# Mutating a minibinder against a Campylobacterales N-acetyltransferase

The binder covered a mixed surface of helices, strands and loops, with hydrophobic side chains set among charged and polar ones. That surface belongs to UDP-4-amino-4,6-dideoxy-N-acetyl-beta-L-altrosamine N-acetyltransferase from Campylobacterales, possibly just one domain of it.

Target sequence: MIQLHNFTTLDVSQKELILSWRNHPTVRKWMINDNEISLEEHLHFIDLLGTKTNSCYCLVQNESQYIGVINLTHIHNNSAELGIYANPDMRGVGSVLMTALIDYASTLGISHLVANVFITNVRAQKLYQKFEFTEIRRIESNKKKMMTLERKL

Starting 70-residue minibinder: GLTEEERREARELLERVRREIEENEDIVQFAEAAAELREFEAEIENFSPEELRRLRGLYAEVRHYNGGAV

Computed backbone of the complex, before any changes:
């Protein structure tokens, strides 16, 4: 059974847990800004989410395990950008997280999802392709090379 | 208006957001952030507490953009 816990409802230990995932090298390297986030900055970010209407972040629980984070950002006119990161101690949870994200987006009336992915991130690209996302744009600047994928729900 | 400390914070945040955008020029997620930054830069001398809160939010947002972690 999948449960979603909005970041704004988390207790201190849950906030620290997701920070440890966000800062784990295998997760952090795929963030656009790959520097560590301090606890103070992390707590401030969560507090600010309480005042935002176009973004939501959730801790995902499967039965008794916290398996990852999903988010929808830039929510506008039934469209949103998605983000996912898995608990780095687990394997094979990407599909479960994506299913949970798509189901959640549908409950919010979102009908169009966009993902931005490093061109070198083959694993994420394969996951998105499995879920019927298709590439619509590439940006191959010198510093960071990204592609944009989309799916209509 | 803002206190002197809050005005210093606002200027520092503008610089930090600018650096994030410049380091990530051409990345799609930063296009909207760049437009918002230009609006803040035009108004910095007349910031209200609400505008400072919005700028804090923009900085937090650009720090959390995901490039495909899974």
């Amino acid at each position: 059974m999948i449960q979603l816990h909005n970041f704004t409802t988390l207790d201190v230990s849950q906030k620290e847990l997701i920070l440890s995932w966000r800062n784990h090298p295998t997760v952090r390297k795929w963030m656009i800004n790959d520097n560590e986030i301090s606890l103070e900055e992390h707590l401030h970010f969560i507090d600010l989410l309480g005042t935002k209407t176009n973004s939501c972040y959730c801790l995902v629980q499967n039965e008794s395990q916290y398996i990852g984070v999903i988010n929808l950002t830039h929510i506008h006119n039934n469209s949103a950008e998605l983000g996912i990161y898995a608990n780095p101690d687990m394997r094979g949870v990407g599909s479960v997280l994506m299913t949970a994200l798509i189901d959640y987006a549908s409950t919010l009336g979102i009908s169009h999802l966009v993902a931005n992915v490093f061109i070198t991130n083959v694993r994420a690209q394969k996951l998105y392709q499995k879920f019927e996302f298709t590439e619509i744009r590439r940006i191959e600047s010198n510093k960071k090379k990204m592609m944009t994928l989309e799916r209509k729900l | 208006g803002l206190t002197e400390e809050e005005r210093r914070e606002a200027r520092e945040l503008l610089e930090r957001v600018r650096r994030e955008i410049e380091e990530n020029e051409d990345i799609v997620q930063f296009a909207e952030a760049a437009a918002e930054l230009r609006e803040f830069e035009a108004e910095i001398e007349n910031f209200s507490p609400e505008e400072l809160r919005r700028l804090r939010g923009l900085y937090a947002e650009v720090r959390h953009y995901n490039g495909g972690a899974v």

Every structure and outcome here was computed, not measured in a lab. Each mutant was built on and compared with the best design so far, called the template. Residues belong to the binder unless marked as the target's.

## Mutant 1

Here Val28Ala/Ala60Gly/Tyr65Met kept predicted binding steady, and the template stayed. Ala28 gave up valine's contact with target Arg137. Met65 left target His74 but preserved both the packing and the backbone hydrogen bond with target Ile32. Position 60 only grazed the target either way. In this pose, the lost contacts seemed dispensable.

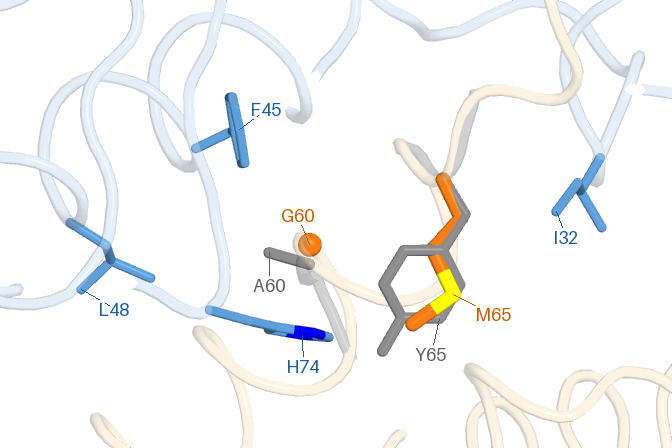
Tyr65Met and Ala60Gly near target Ile32, Phe45 and His74, with old side chains gray, new ones orange and target residues blue. In every panel, a dashed line is a polar contact in that particular model; some don't hold up in repeat predictions, and the text doesn't count them.

## Mutant 2

With Tyr59Asp/Arg63Lys/Tyr65Glu in place, the binder was predicted to bind worse. Lys63 held the salt bridge to target Glu41 but lost arginine's hydrogen bonds to target Asn33 and Glu36. Glu65 put a negative charge beside target Glu81, a plausible source of repulsion, while Asp59 made no lasting contact.

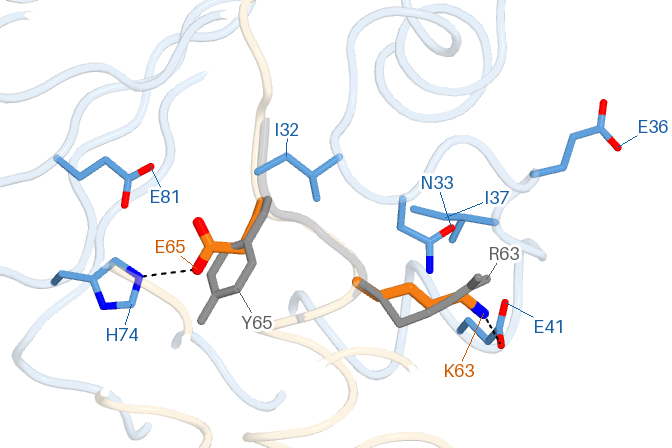
Arg63Lys and Tyr65Glu near target Asn33, Glu41 and Glu81.

## Mutant 3

Once Arg63Trp/Tyr65His was made, the modelled interaction was severely undermined. No reliable pose emerged, so there were no new contacts to inspect. Bulky tryptophan may have been a poor fit for arginine's polar site between target Asn33 and Glu41, but His65 could also have contributed.

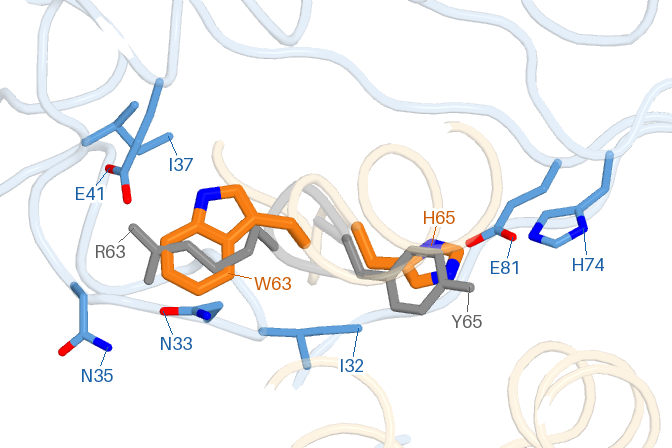
Arg63Trp and Tyr65His with target Ile32, Asn33 and Glu41.

## Mutant 4

The predicted effect of Glu20Lys/Glu25Arg/Gly67Asp on binding was detrimental. Lys20 dropped the hydrogen bond to target Asn33, and Arg25 found no partner. Asp67 traded glycine's backbone bonds to target Trp30 and Phe118 for packing against target Ile32 and Asn116. A carboxylate may have been costly in such hydrophobic surroundings.

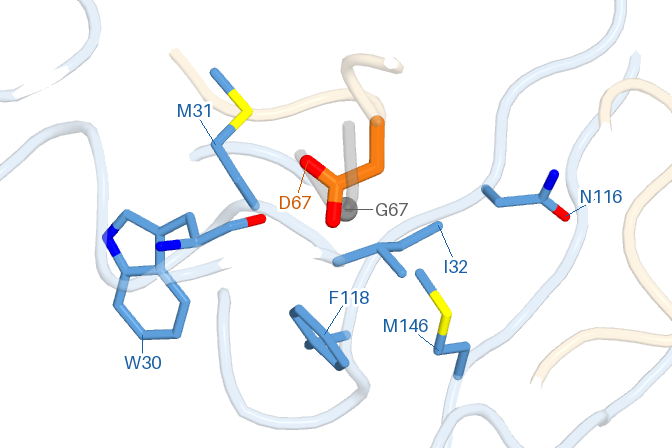
Gly67Asp among target Trp30, Ile32, Asn116 and Phe118.

## Mutant 5

The call for Glu25Pro/Val70Ile was that predicted binding went up, and this became the template. Valine had rested on target Arg123, Ala124 and Leu127. Isoleucine kept the latter two, reached target Ile84 and Gly94, and formed a backbone hydrogen bond with that Ile84, suggesting a better fit to this hydrophobic patch. Pro25 made no stable contact but may have stiffened its loop.

Other contacts rearranged too: Tyr65 now hydrogen-bonded to target Glu81 and Asn116, and Val28 lay against target His74.

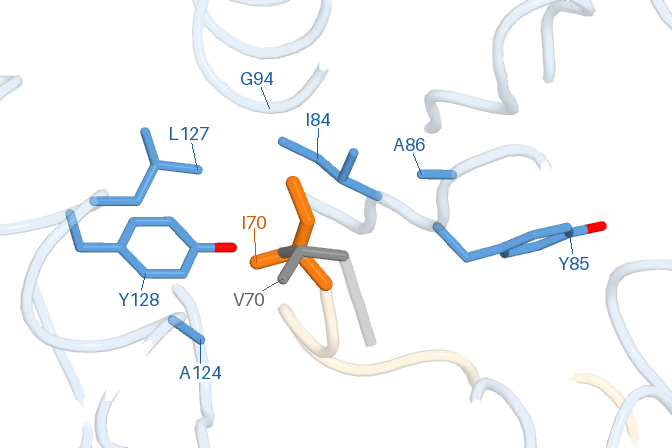
Val70Ile beside target Ile84, Gly94, Ala124 and Leu127.

## Mutant 6

Carrying Arg53Ile/Glu61Tyr/Arg63Asn, the binder was expected to track the template closely, and did not replace it. The salt bridges from position 61 to target Lys52 and from 63 to target Glu41 were gone. Perhaps in compensation, Tyr61 spread over target Phe45, Leu48 and Leu49, and Asn63 hydrogen-bonded to target Glu41. Position 53 had hardly been in contact.

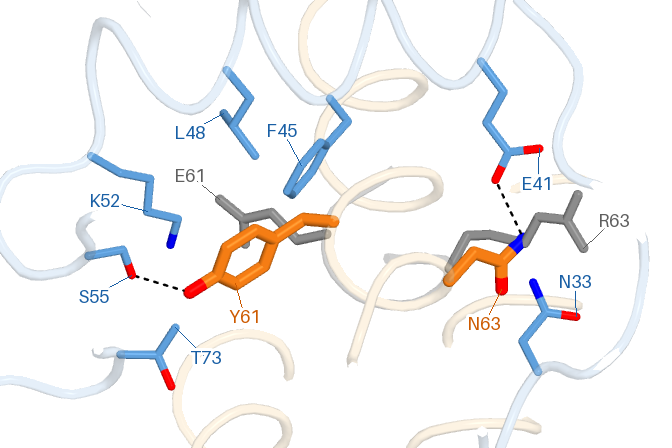
Arg63Asn and Glu61Tyr near target Glu41, Phe45, Leu48 and Lys52.

## Mutant 7

Here Tyr65Gln/Ile70Arg lowered predicted binding sharply, and the pose moved. Arg70 abandoned target Ile84, Gly94 and Leu127 and sat near the like charge of target Arg123, probably a poor exchange for hydrophobic packing. Gln65 still hydrogen-bonded to target Glu81 but no longer to target Asn116.

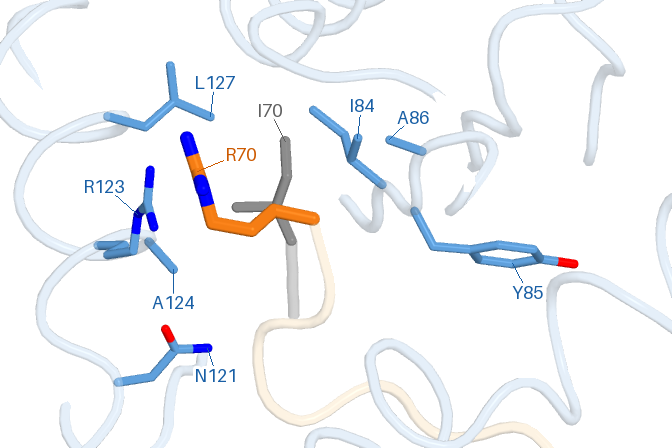
Ile70Arg near target Ile84, Arg123 and Leu127.

## Mutant 8

With Arg56His/His64Leu in place, the model had the binder binding far worse. His56 lay against target His44 just as arginine had. Leu64 still covered target Ile37 and Phe45 but could not make histidine's hydrogen bond to target His42. That hinted at a need for polarity as well as packing, though neighboring Arg63 and Tyr65 also lost backbone bonds.

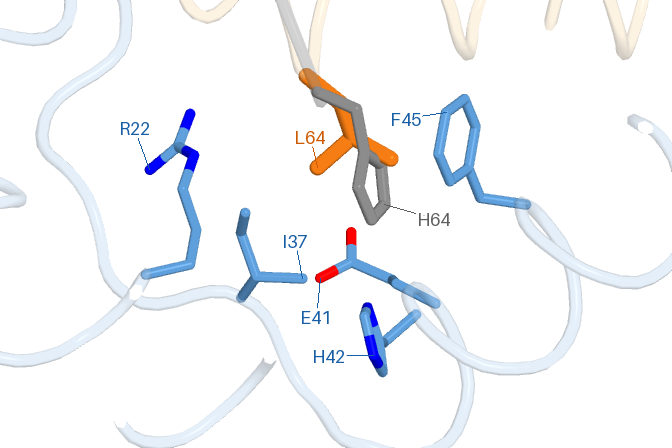
His64Leu with target Ile37, His42 and Phe45.

## Mutant 9

Once Glu32Gln/Glu61Asp was made, the predicted interaction weakened. Glu32 had hydrogen-bonded to and packed against target His74, whereas neutral Gln32 merely brushed it. The shorter Asp61 kept the salt bridge to target Lys52. Position 32 was therefore the more obvious suspect, although His64 also lost its bond to target His42.

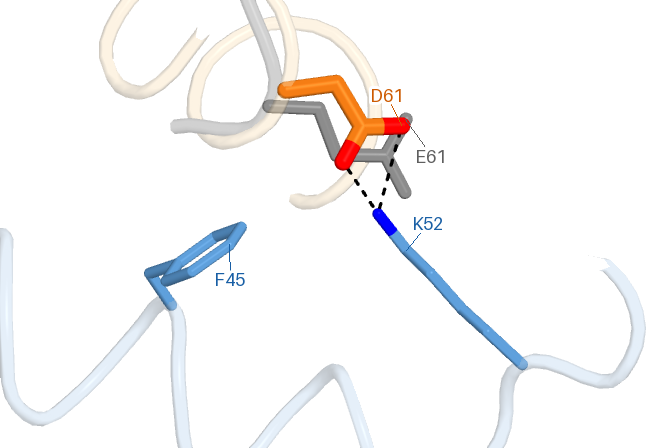
Glu61Asp with target Phe45 and Lys52.

## Mutant 10

The computed effect of Glu32Lys/Ala69Lys was strongly detrimental, leaving no trustworthy pose. One lysine reversed the charge facing target His74. The other replaced a small side chain tucked against target Met31, where there may have been little room. Either could have been responsible.

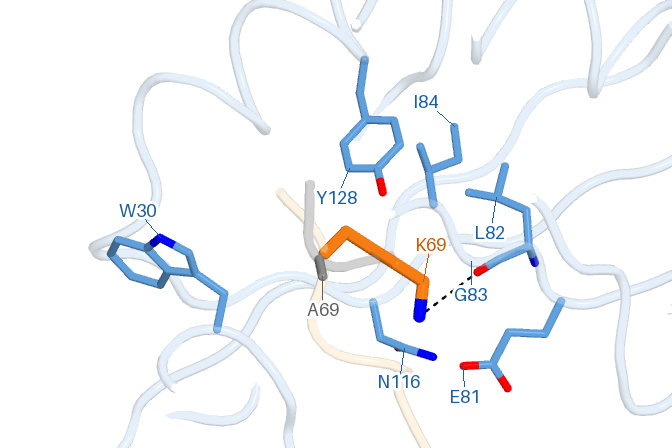
Ala69Lys with target Trp30, Ile84 and Tyr128.

## Mutant 11

For Val28Phe/Ala60Gly, the prediction was that binding went down. Phe28 left target His74 for target Val114, and Gly60 gave up most of alanine's contact with target Phe45. Glycine can also loosen a helix. It had been tolerated in mutant 1, but there alanine had little packing to lose.

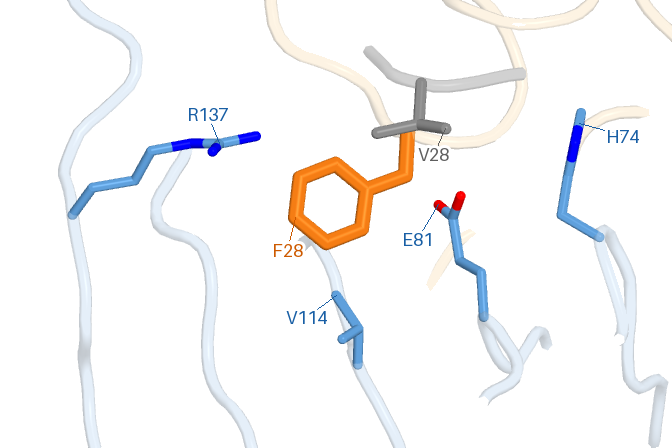
Val28Phe near target His74, Glu81 and Val114.

## Mutant 12

With Glu20Asp/Arg63Lys included, the binder was expected to outbind the template, and it took over that role. Asp20 made a hydrogen bond to target Asn33 that glutamate had lacked in the outgoing template. Lys63 let go of that asparagine, kept the target Glu41 salt bridge and packed along target Ile37. The pair may have divided the work well, since Lys63 had fared worse in different company in mutant 2.

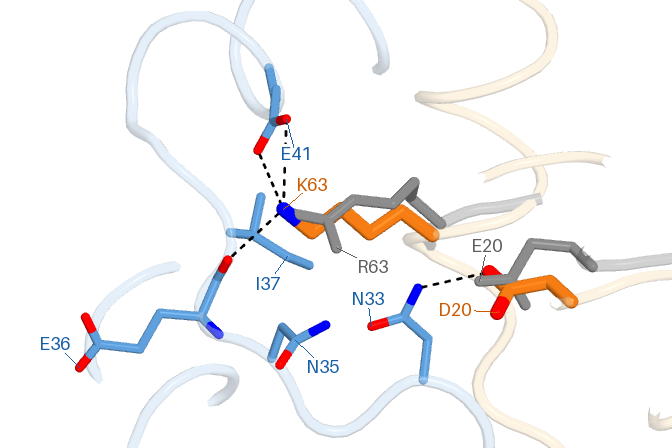
Arg63Lys and Glu20Asp around target Asn33, Ile37 and Glu41.

## Mutant 13

Here Ile27Leu/Ile70Val lowered predicted binding. Leu27 slid from target Ile32 toward target Ile139, while Val70 lost both its packing and its backbone bond with target Ile84. Tyr65 also let go of target Glu81. Both mutations were conservative, suggesting that side-chain shape mattered along with hydrophobicity.

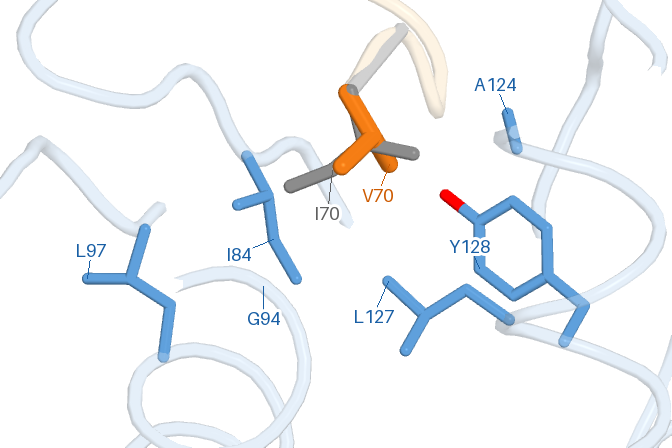
Ile70Val with target Ile84, Ala124 and Leu127.

## Mutant 14

With Ile27Leu/Gln29Lys in place, the binder was modelled as binding worse. Leu27 again moved off target Ile32. Gln29 had only skimmed target Thr73, and Lys29 lay against target His74 and Glu81 without forming a salt bridge. Val28 lost its own contact with that histidine, so lysine may simply have displaced a useful neighbor.

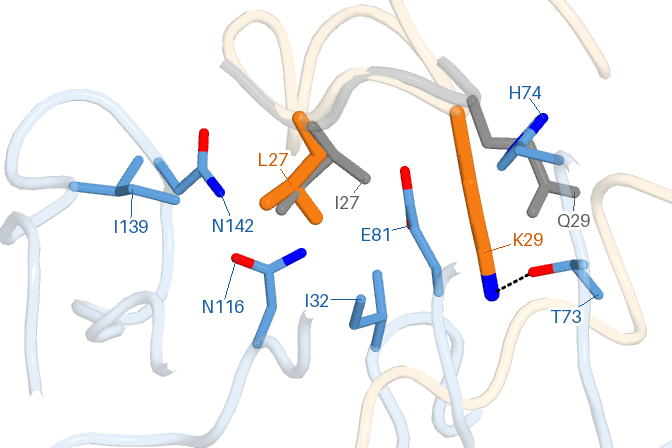
Ile27Leu and Gln29Lys near target Ile32, His74, Glu81 and Ile139.

## Mutant 15

Once Val28Arg/Gln29Lys/Ile70Val was made, the computed interaction was badly undermined. Arg28 largely surrendered valine's contact with target His74, which Lys29 took up, and the adjacent positive charges may have been unwelcome there. Val70 kept its packing this time but again lacked the backbone bond to target Ile84.

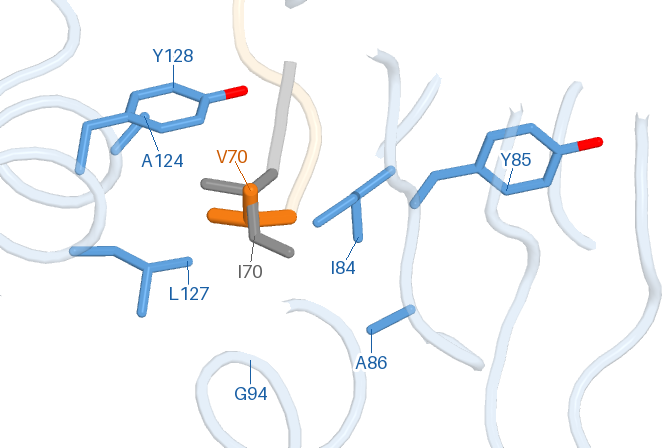
Ile70Val against target Ile84, Ala124 and Leu127.

## Mutant 16

The predicted effect of Arg53Gly/Gly68Tyr was very unfavorable. Glycine 68 had bonded through its backbone to target Asn116 and Tyr128. Tyrosine packed widely against the target's Leu82, Gly83, Val117 and Tyr128, while Ala69 lost its hold on target Met31 and Asn121. The ring may have crowded the tail, or Gly53, which had no steady contact, may have weakened its helix. The contacts alone did not explain so large a drop.

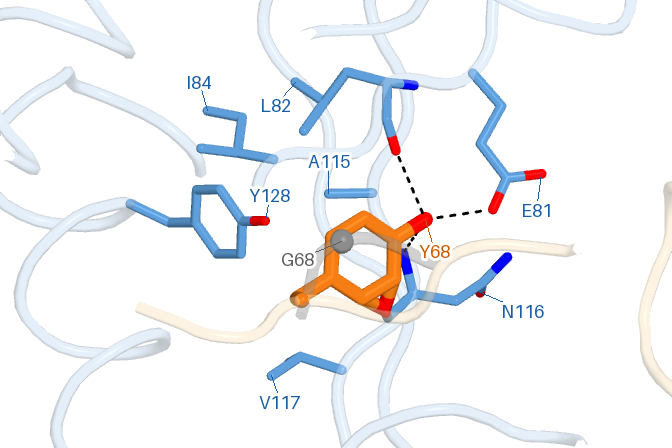
Gly68Tyr among target Leu82, Asn116, Val117 and Tyr128.

## Mutant 17

The call for Ala60Gly/Tyr65Phe was that predicted binding fell steeply, with a shifted pose. Without tyrosine's hydroxyl, Phe65 made no hydrogen bonds to target Glu81 or Asn116 and was left with only a backbone bond to target Ile32. Gly60 again loosened contact with target Phe45. The hydroxyl probably mattered in this pose, unlike the starting one, where mutant 1 had managed with methionine.

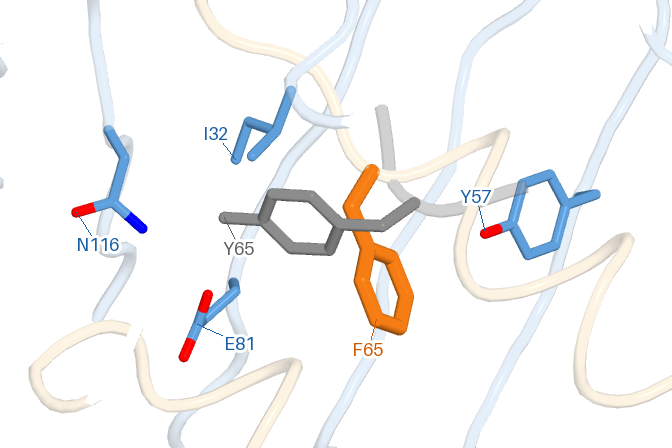
Tyr65Phe with target Ile32, Glu81 and Asn116.

## Mutant 18

Carrying Pro25Glu/Glu32Asp, the binder was expected to fall far short of the template. Asp32 still hydrogen-bonded to target His74, and Pro25 had only brushed target Ser141 and Asn142, so direct contacts explained little. Nearby Asn24 and Val28 both lost packing, which would fit proline having held the loop in shape, though its role was never isolated.

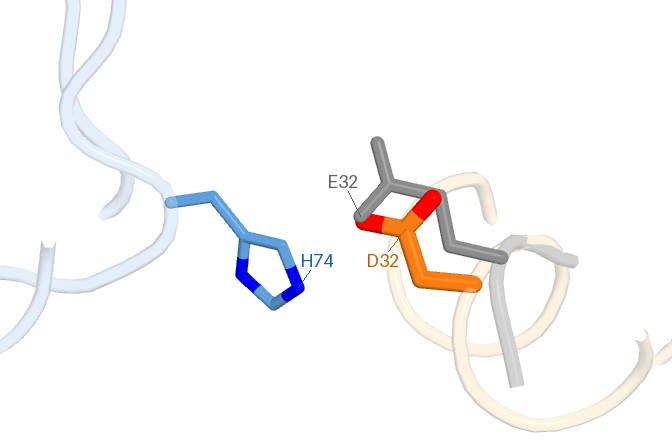
Glu32Asp beside target His74.

## Mutant 19

Here Ala60Val/Gly67Leu/Gly68Thr raised predicted binding, and all three mutations were kept. Val60 extended alanine's contact with target Phe45 to target Glu41 and His44. Where glycine had made only glancing contacts, Leu67 packed against target Met31, Ile32 and Phe118 and formed a backbone bond with target Ile84. Thr68 packed on target Ile84 and Ala124 and hydrogen-bonded to target Tyr128.

Leucine probably suited this hydrophobic site better than the earlier aspartate, and compact threonine may have fitted where tyrosine did not. No single mutation could be given the credit.

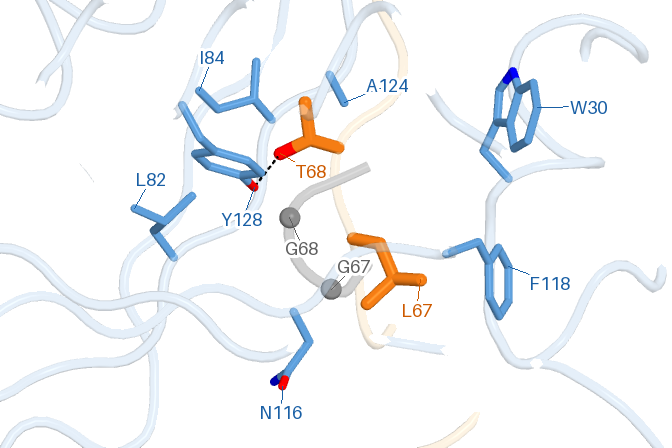
Gly68Thr and Gly67Leu among target Ile84, Phe118, Ala124 and Tyr128.

## What this target wants from a binder

The best design was mutant 19, which differed from the start by Glu20Asp/Glu25Pro/Ala60Val/Arg63Lys/Gly67Leu/Gly68Thr/Val70Ile. It was predicted to bind far better than the starting design, with a confidently modelled interface.

Final sequence: GLTEEERREARELLERVRRDIEENPDIVQFAEAAAELREFEAEIENFSPEELRRLRGLYVEVKHYNLTAI

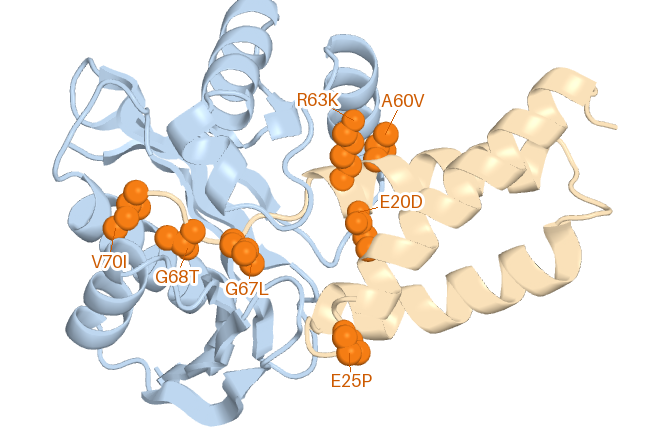
The whole final complex, with the target pale blue, the binder pale orange and side chains that differ from the start as orange spheres.

Mutations always came in groups, so preferences at single positions remain inferences. The end of the third helix and the tail carried much of the interface. In the tail, the predictions favored leucine at 67 against target Met31, Ile32 and Phe118, a small hydroxyl-bearing residue at 68 by target Tyr128, alanine at 69, and isoleucine at 70 against target Ala124 and Leu127.

Just before that, they favored valine at 60 on target Phe45, lysine or another hydrogen-bond donor at 63 for target Glu41, and side chains that both pack and hydrogen-bond at 64 and 65: histidine for target His42, and tyrosine for target Glu81 and Asn116. Further back, they favored Asp20 by target Asn33, proline in the loop at 25, Ile27 on target Ile32, and Val28 and Glu32 at target His74.

The predictions weighed against designs with acids at 65 or 67, positive charges at 28, 29, 32, 69 or 70, large rings at 28, 63 or 68, and glycine at 60 once that position packed against the target.